Interviewer: The starting design is a nanobody against a bacterial ACT domain-containing protein, with residues numbered sequentially along each chain.

Target: MIRTPSAGYSIQIRLEIFTKPGMLGRVASAIGKAGGDIGAIDIVGFKKNITVRDIIVSVADIPMGQKVVDQLKQVKGVNVLNVTDRTYMVHQGKITLII

Nanobody: DVQLVESGGGLVQAGGSLGLSCAASGTTFEAFRVGWYRQAPGKQREMVATSYISGRTNYADSAKGRFTISRDNAKNTVYLQMNSLKPEDTAVYYCNYLFFDDDDDGDDYWGQGTQVTVSS

Structure prediction before any mutation:
């Protein structure tokens, strides 16, 4: 029986987000609508009226990762700065369990 | 209350240059994003260049290396310098200002558009 894997690919997206209550929620909704599964959300810096965040997103394949980025580009108040493949940093899943 | 005044369009031969400008009045707030968009007949409006309050800029692939966006925050004006113009650049060019404040989800303001025609 094939189980659902924890993640096929992991990407790190760096965003500039207008600093206002509810903006992170809009970001999360856009990622979820594209099929991405949010892992970690970190603040990496602040600028005038801008919060810079790194968000780790698990996606099933490369086309889904592009769909996540495309959805984020549609969110008013968000600027996508960089996307980094973090798949090589996978450290979770069934293989870490000791029987 | 926010008004945008575009200028700089016109007719130019291929290989030439034009500078567009768009001044905003009726506000003292700095825009989160300002930009230039264009629409050719029968096509959807597309982004050409944007500049964010953070200082970051984005360009469409078709504009990279030929067009330069800049802003003068003291004059509340955004510029687009267009070099090495091609007939494919023929379109109506619109400026867009996006403001955020405490009370809403962001206000887009659009210019009336200025025609750029590039002849071969």
């Amino acid at each position: 029986m094939i189980r659902t894997p924890s993640a096929g690919y992991s990407i790190q997206i760096r965003l500039e987000i207008f600093t206002k209550p509810g903006m992170l929620g809009r970001v999360a909704s856009a990622i979820g609508k594209a099929g991405g599964d949010i892992g970690a959300i970190d603040i990496v810096g602040f600028k005038k009226n801008i919060t810079v965040r790194d968000i780790i997103v698990s996606v099933a394949d490369i086309p889904m990762g592009q769909k996540v980025v495309d959805q984020l580009k549609q969110v008013k108040g968000v600027n996508v700065l960089n996307v980094t493949d973090r798949t090589y940093m996978v450290h979770q899943g069934k293989i870490t369990l000791i029987i | 209350d926010v008004q945008l005044v575009e200028s700089g369009g016109g007719l130019v031969q291929a290989g030439g240059s034009l500078g567009l400008s768009c001044a905003a009045s009726g506000t003292t707030f700095e825009a989160f994003r300002v930009g230039w968009y264009r629409q050719a007949p029968g096509k959807q409006r597309e982004m050409v260049a944007t500049s964010y309050i953070s200082g970051r800029t984005n360009y469409a692939d078709s504009a990279k290396g030929r067009f330069t966006i800049s802003r003068d925050n003291a004059k509340n004006t955004v510029y687009l310098q267009m070099n090495s113009l091609k007939p494919e650049d023929t379109a109506v060019y619109y400026c867009n200002y996006l403001f955020f404040d405490d009370d809403d989800d962001g206000d887009d303001y659009w210019g009336q558009g200025t025609q750029v025609t590039v002849s071969s």

How does it sit?

Designer: All structures and outcomes here are computed, not measured. In CDR1, Phe32 rests against the target's Phe18, Ile50, Gly77 and Val78, and Glu30 pairs with Lys48. CDR2 meets the target's strands, with Ser54 and Arg56 at Glu16, and Tyr52 and Asn58 at Asn79. CDR3 lays Phe100 against target Phe18, and its aspartates reach Lys20, Arg26 and Lys76.

Interviewer: Take the binder's tyrosine 52 to arginine and serine 54 to asparagine. Which is predicted to bind more tightly, this candidate or the starting reference?

Designer: The reference, by far. Tyr52 lies against target Asn79 and Ser54 hydrogen-bonds to Glu16, whereas the candidate finds no reliable placement. Either edit could be responsible.

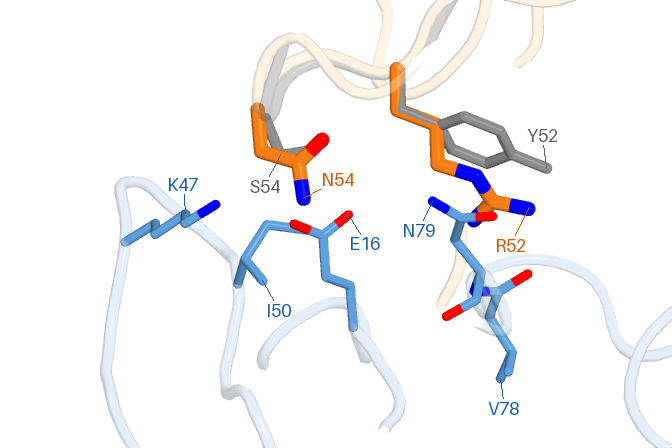
Tyrosine 52 to arginine and serine 54 to asparagine, overlaid on the earlier pose, with old side chains gray, new ones orange, and target residues including Glu16 and Asn79 blue. Throughout, dashed lines are the polar contacts of just the one model drawn; only those that persist from model to model count as bonds in the text.

Interviewer: Is serine 54 to aspartate worth synthesizing for tighter binding?

Designer: No, predicted binding is far worse, and the pose is again uncertain. Serine can donate a hydrogen bond to target Glu16, while aspartate probably confronts it with a like charge.

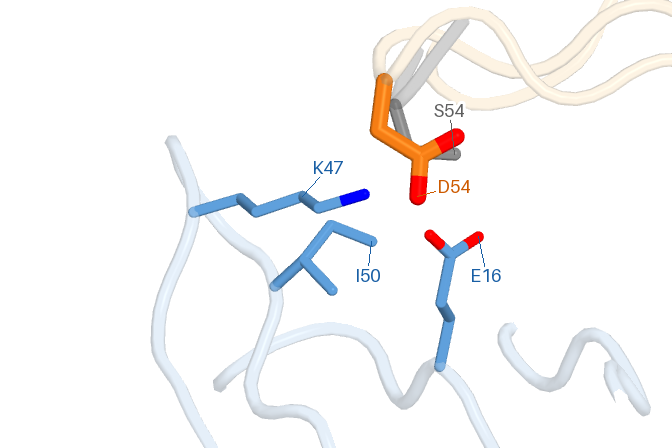
Serine 54 to aspartate, overlaid on the earlier pose near target Glu16, Lys47 and Ile50.

Interviewer: Say we engineer arginine 56 to serine and aspartate 101 to serine. Gain, loss or no real change?

Designer: A predicted gain, making this the reference. Arg56 pairs with target Glu16 but sits near the positive Lys47, while Ser56 only grazes Leu81. Position 101 loses its backbone hydrogen bond to target Lys20, and CDR3 loosens at Lys76. However, binder Phe32 and Arg33 gain hydrogen bonds to Asn79. Relieved repulsion may help, though neither edit can be credited alone.

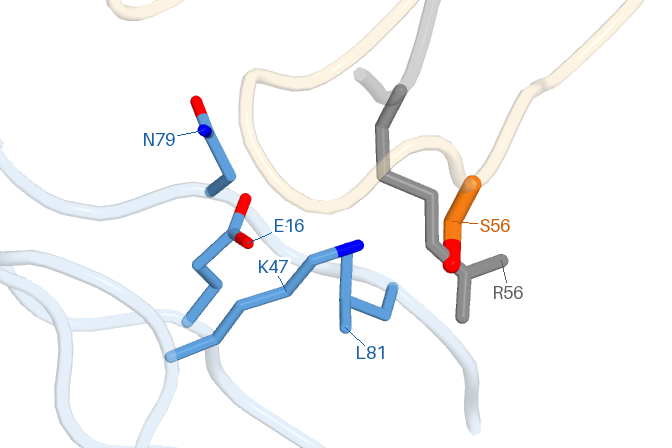
Arginine 56 to serine, with target Glu16, Lys47 and Leu81.

Interviewer: Would phenylalanine 100 to valine be preferred over the reference?

Designer: Yes, it is predicted to bind better and is carried forward. Valine keeps target Phe18 and Gly77 but gives up the ring's contacts with Lys20, Met23 and Lys76. Binder Ser101 gains a backbone hydrogen bond to Lys20, so the smaller side chain may let CDR3 settle better.

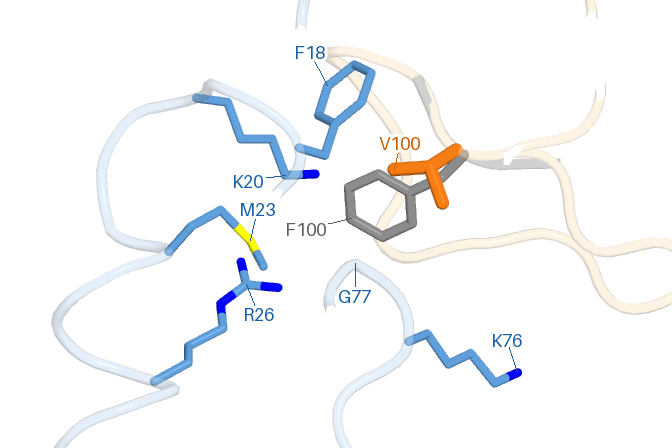
Phenylalanine 100 to valine, with target Phe18, Lys20, Met23 and Gly77.

Interviewer: Is binding enhanced by arginine 33 to tyrosine with aspartate 102 to tryptophan?

Designer: No, it is greatly diminished in the prediction. Arg33 hydrogen-bonds to target Asn79, while tyrosine makes no lasting contact. Trp102 reaches target Pro21, where aspartate only brushes residues 18 to 20. Either the lost bond or the added bulk could be costly.

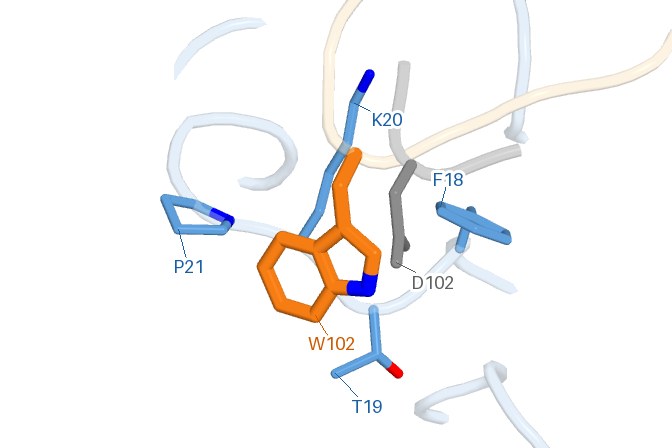
Aspartate 102 to tryptophan, with target Phe18, Thr19, Lys20 and Pro21.

Interviewer: Compare isoleucine 53 to valine plus aspartate 105 to glutamate with the reference. Which binds more tightly?

Designer: The predictions favor the reference. Valine keeps isoleucine's contacts with target Glu16 and Ile50. Glu105 loses aspartate's salt bridges to Lys20 and Arg26, which binder Asp104 takes over, and Ser101 loses its bond to Lys20. That rearrangement may be the cost, but the edits are not separated.

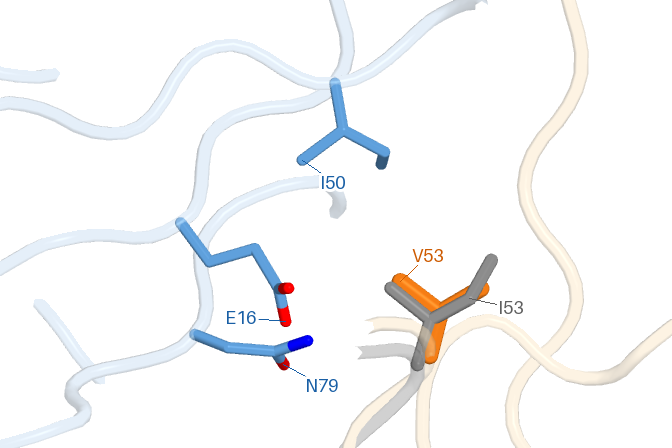
Isoleucine 53 to valine, with target Glu16 and Ile50.

Interviewer: Would arginine 33 to aspartate with tyrosine 52 to serine be worth making?

Designer: No, it is expected to bind far worse, with no dependable pose. Both original residues touch target Asn79, and Tyr52 also meets Leu81. Shortening both plausibly removes support along that strand.

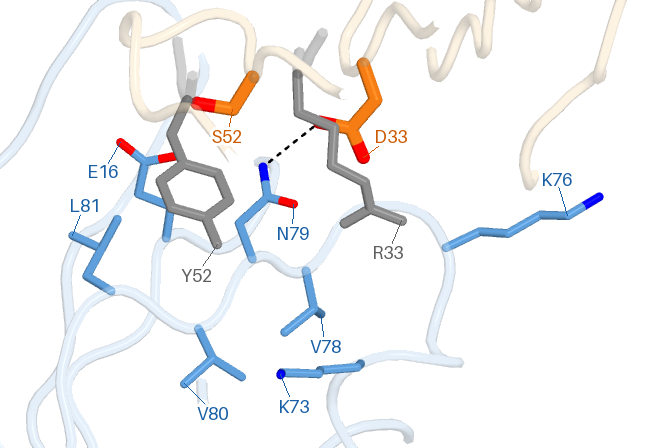
Arginine 33 to aspartate and tyrosine 52 to serine, overlaid on the earlier pose near target Asn79 and Leu81.

Interviewer: Suppose we change phenylalanine 32 to tyrosine. Gain, loss or neither?

Designer: A predicted loss. The ring still meets target Phe18, Ile50 and Gly77, but its packing on Val78 and Asn79 gives way to hydrogen bonds with the backbone there. Those bonds may not repay the cost of taking a hydroxyl out of water.

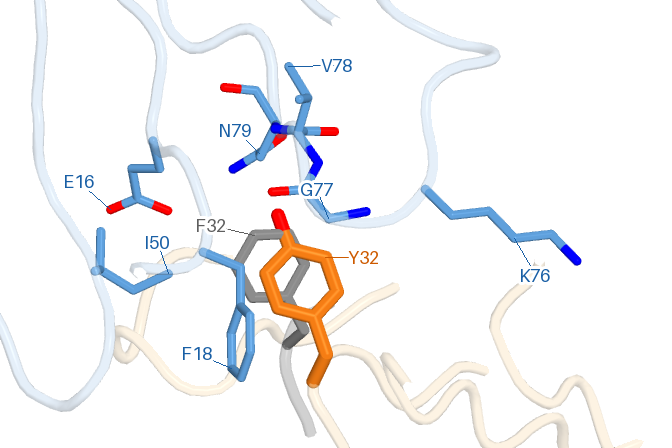
Phenylalanine 32 to tyrosine, with target Phe18, Ile50, Gly77 and Val78.

Interviewer: Would aspartate 105 to isoleucine be preferred for engaging the target?

Designer: No, predicted binding is about equal, so the reference stays. Salt bridges to target Lys20 and Arg26 are exchanged for packing against Phe18, Lys76 and Gly77. Binder Asn58 gains a hydrogen bond while Ser101 loses one, and the trades seem to cancel.

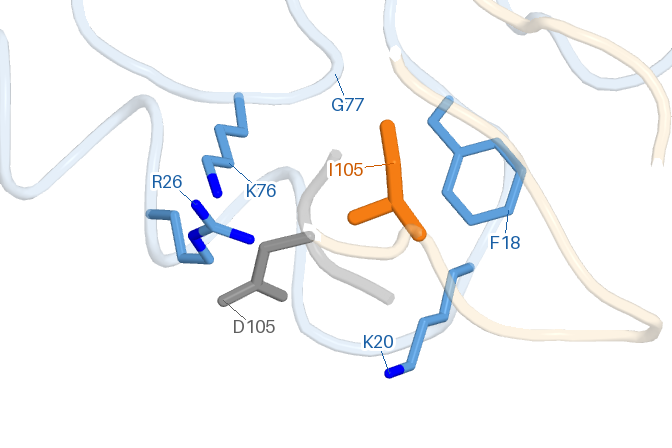
Aspartate 105 to isoleucine, with target Phe18, Lys20, Arg26 and Lys76.

Interviewer: Does tyrosine 52 to phenylalanine enhance binding?

Designer: Yes, in the prediction, and it becomes the reference. The ring leaves target Leu81 but stays on Asn79, to which binder Asn58 regains a hydrogen bond. The hydroxyl appears unnecessary, and removing it may let these neighbors fit better.

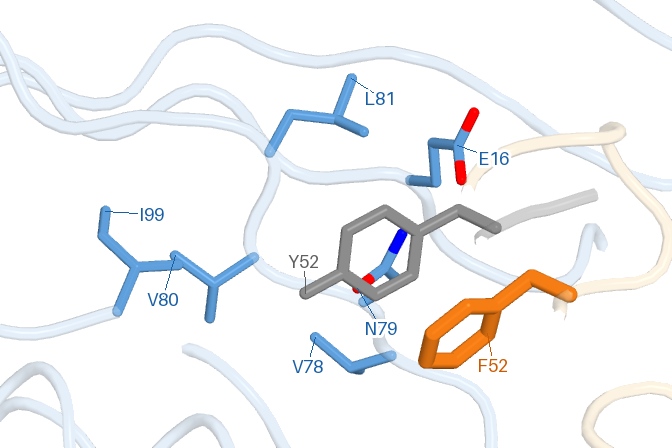
Tyrosine 52 to phenylalanine, with target Asn79 and Leu81.

Interviewer: Which binds more tightly, leucine 98 to glutamate or the reference?

Designer: The reference is predicted to. Glutamate keeps leucine's packing against target Lys76 and adds a hydrogen bond to the Gly77 backbone, but forms no salt bridge. Partly burying a charge may cost more than that bond returns.

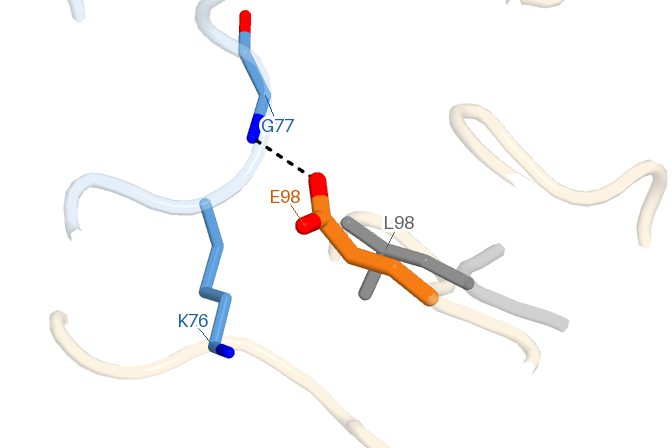
Leucine 98 to glutamate, with target Lys76 and Gly77.

Interviewer: Is leucine 98 to lysine worth synthesizing?

Designer: No, computed binding is far worse. Contact with target Lys76 disappears and the nanobody shifts, pulling its Phe32 off Phe18, Ile50 and Gly77. Repulsion between the lysines may contribute, and since both charges fare poorly, this position seems to prefer a nonpolar residue.

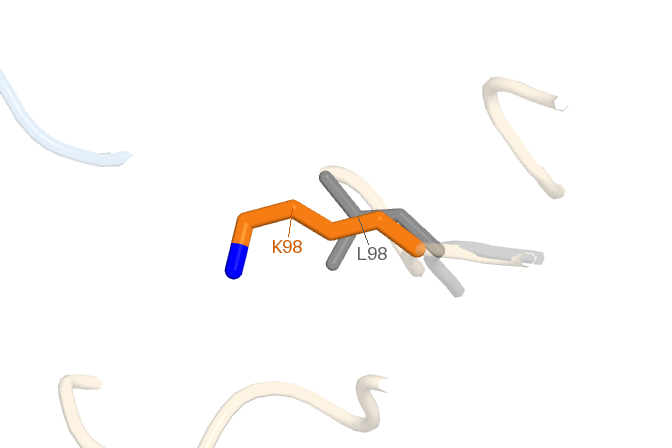
Leucine 98 to lysine, with the old binder overlaid on the new pose and no target residue near enough to draw.

Interviewer: Say we put in phenylalanine 52 to serine. Gain, loss or no change?

Designer: A modelled loss. Serine still touches target Asn79 and adds a hydrogen bond to Glu16. Binder Phe32 and Arg33 gain bonds too, but Glu30, Ser56 and Asn58 lose their links to Lys48, Glu16 and Asn79, respectively. The ring probably helps hold that arrangement.

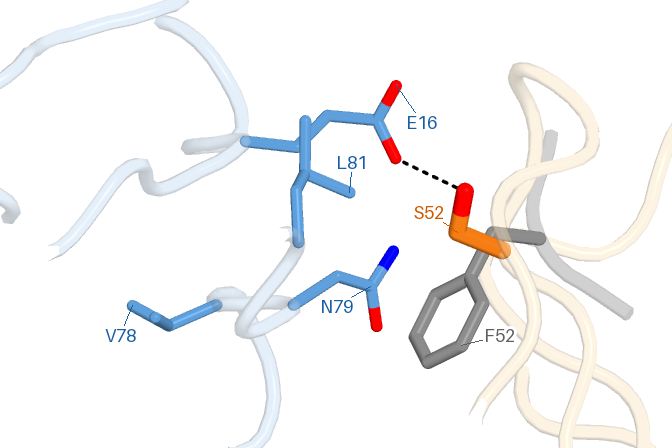
Phenylalanine 52 to serine, with target Glu16 and Asn79.

Interviewer: Would phenylalanine 32 to valine with asparagine 58 to phenylalanine be preferred?

Designer: No, the reference is predicted to bind far better. Val32 keeps only target Phe18, and binder Phe52 takes up the contacts with Ile50 and Gly77. Phe58 replaces a hydrogen bond to Asn79 with packing on Asn79 and Leu81. Valine may underfill the hydrophobic patch, though either edit could hurt.

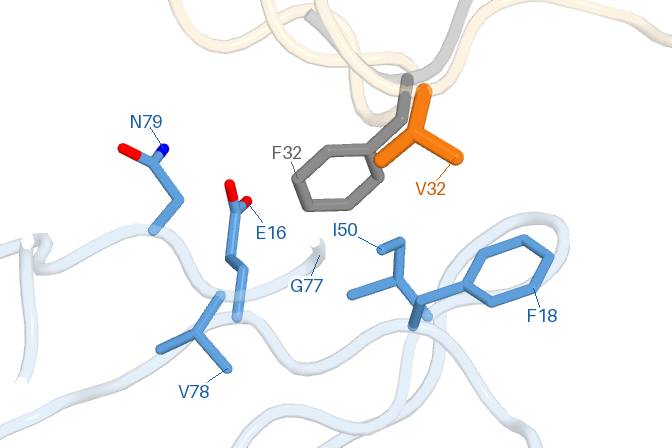
Phenylalanine 32 to valine, with target Phe18, Ile50, Gly77 and Val78.

Interviewer: Is binding enhanced by phenylalanine 29 to lysine with aspartate 107 to serine?

Designer: Yes, predicted binding improves, and this becomes the reference. Neither position holds a stable target contact before or after. Binder Val100 regains packing on target Gly77, and Asp102 gains a backbone hydrogen bond to Lys20. The effect looks indirect, and the contacts do not reveal its cause.

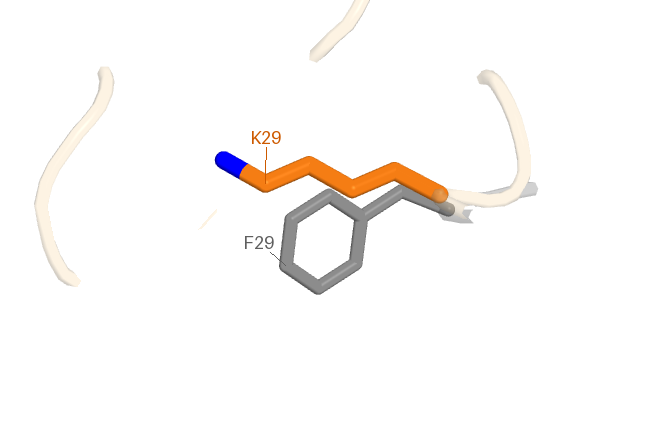
Phenylalanine 29 to lysine, with no target residue near enough to draw.

Interviewer: Compare glutamate 30 to valine with the reference. Which is tighter?

Designer: Neither; they look equivalent in the prediction, so glutamate stays. Valine loses the salt bridge to target Lys48 and adds no lasting contact, suggesting that this pair contributes little.

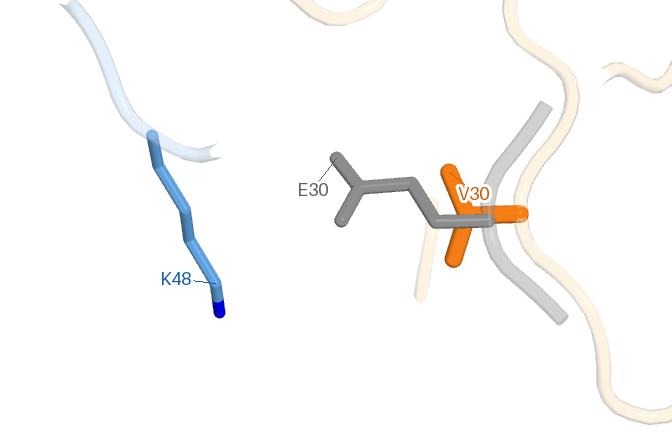
Glutamate 30 to valine, with target Lys48.

Interviewer: Which design comes out best overall?

Designer: The one carrying Lys29, Phe52, Ser56, Val100, Ser101 and Ser107. It is predicted to bind far better than the start, with a confidently modelled interface.

Final sequence: DVQLVESGGGLVQAGGSLGLSCAASGTTKEAFRVGWYRQAPGKQREMVATSFISGSTNYADSAKGRFTISRDNAKNTVYLQMNSLKPEDTAVYYCNYLFVSDDDDGSDYWGQGTQVTVSS

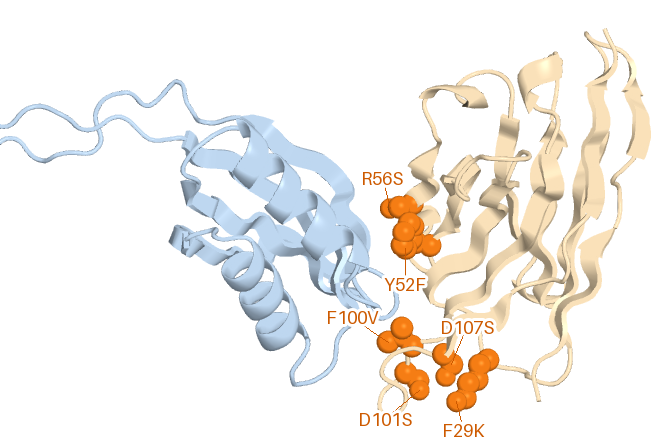
The whole final complex, with the target pale blue, the binder pale orange, and side chains that differ from the start as orange spheres.

Interviewer: What does this target want from a binder?

Designer: The predictions favor a nonpolar center, with binder Phe32 covering target Phe18, Ile50, Gly77 and Val78, a compact Val100 against Phe18 and Gly77, and Leu98 against Lys76. At target Asn79 they favor a plain aromatic ring at binder position 52, with a hydrogen bond from Asn58. Target Glu16 suits small neutral donors, as in Ser54 and Ser56, while Lys20 bonds to the CDR3 backbone at 101 and 102.

The salt bridges from binder Glu30 and Asp105 look individually replaceable. The predictions argue against an acid at 54, either charge at 98, tyrosine at 32, and shrinking the ring at 52. On this surface, an added hydrogen bond does not appear to make up for poorer nonpolar fit.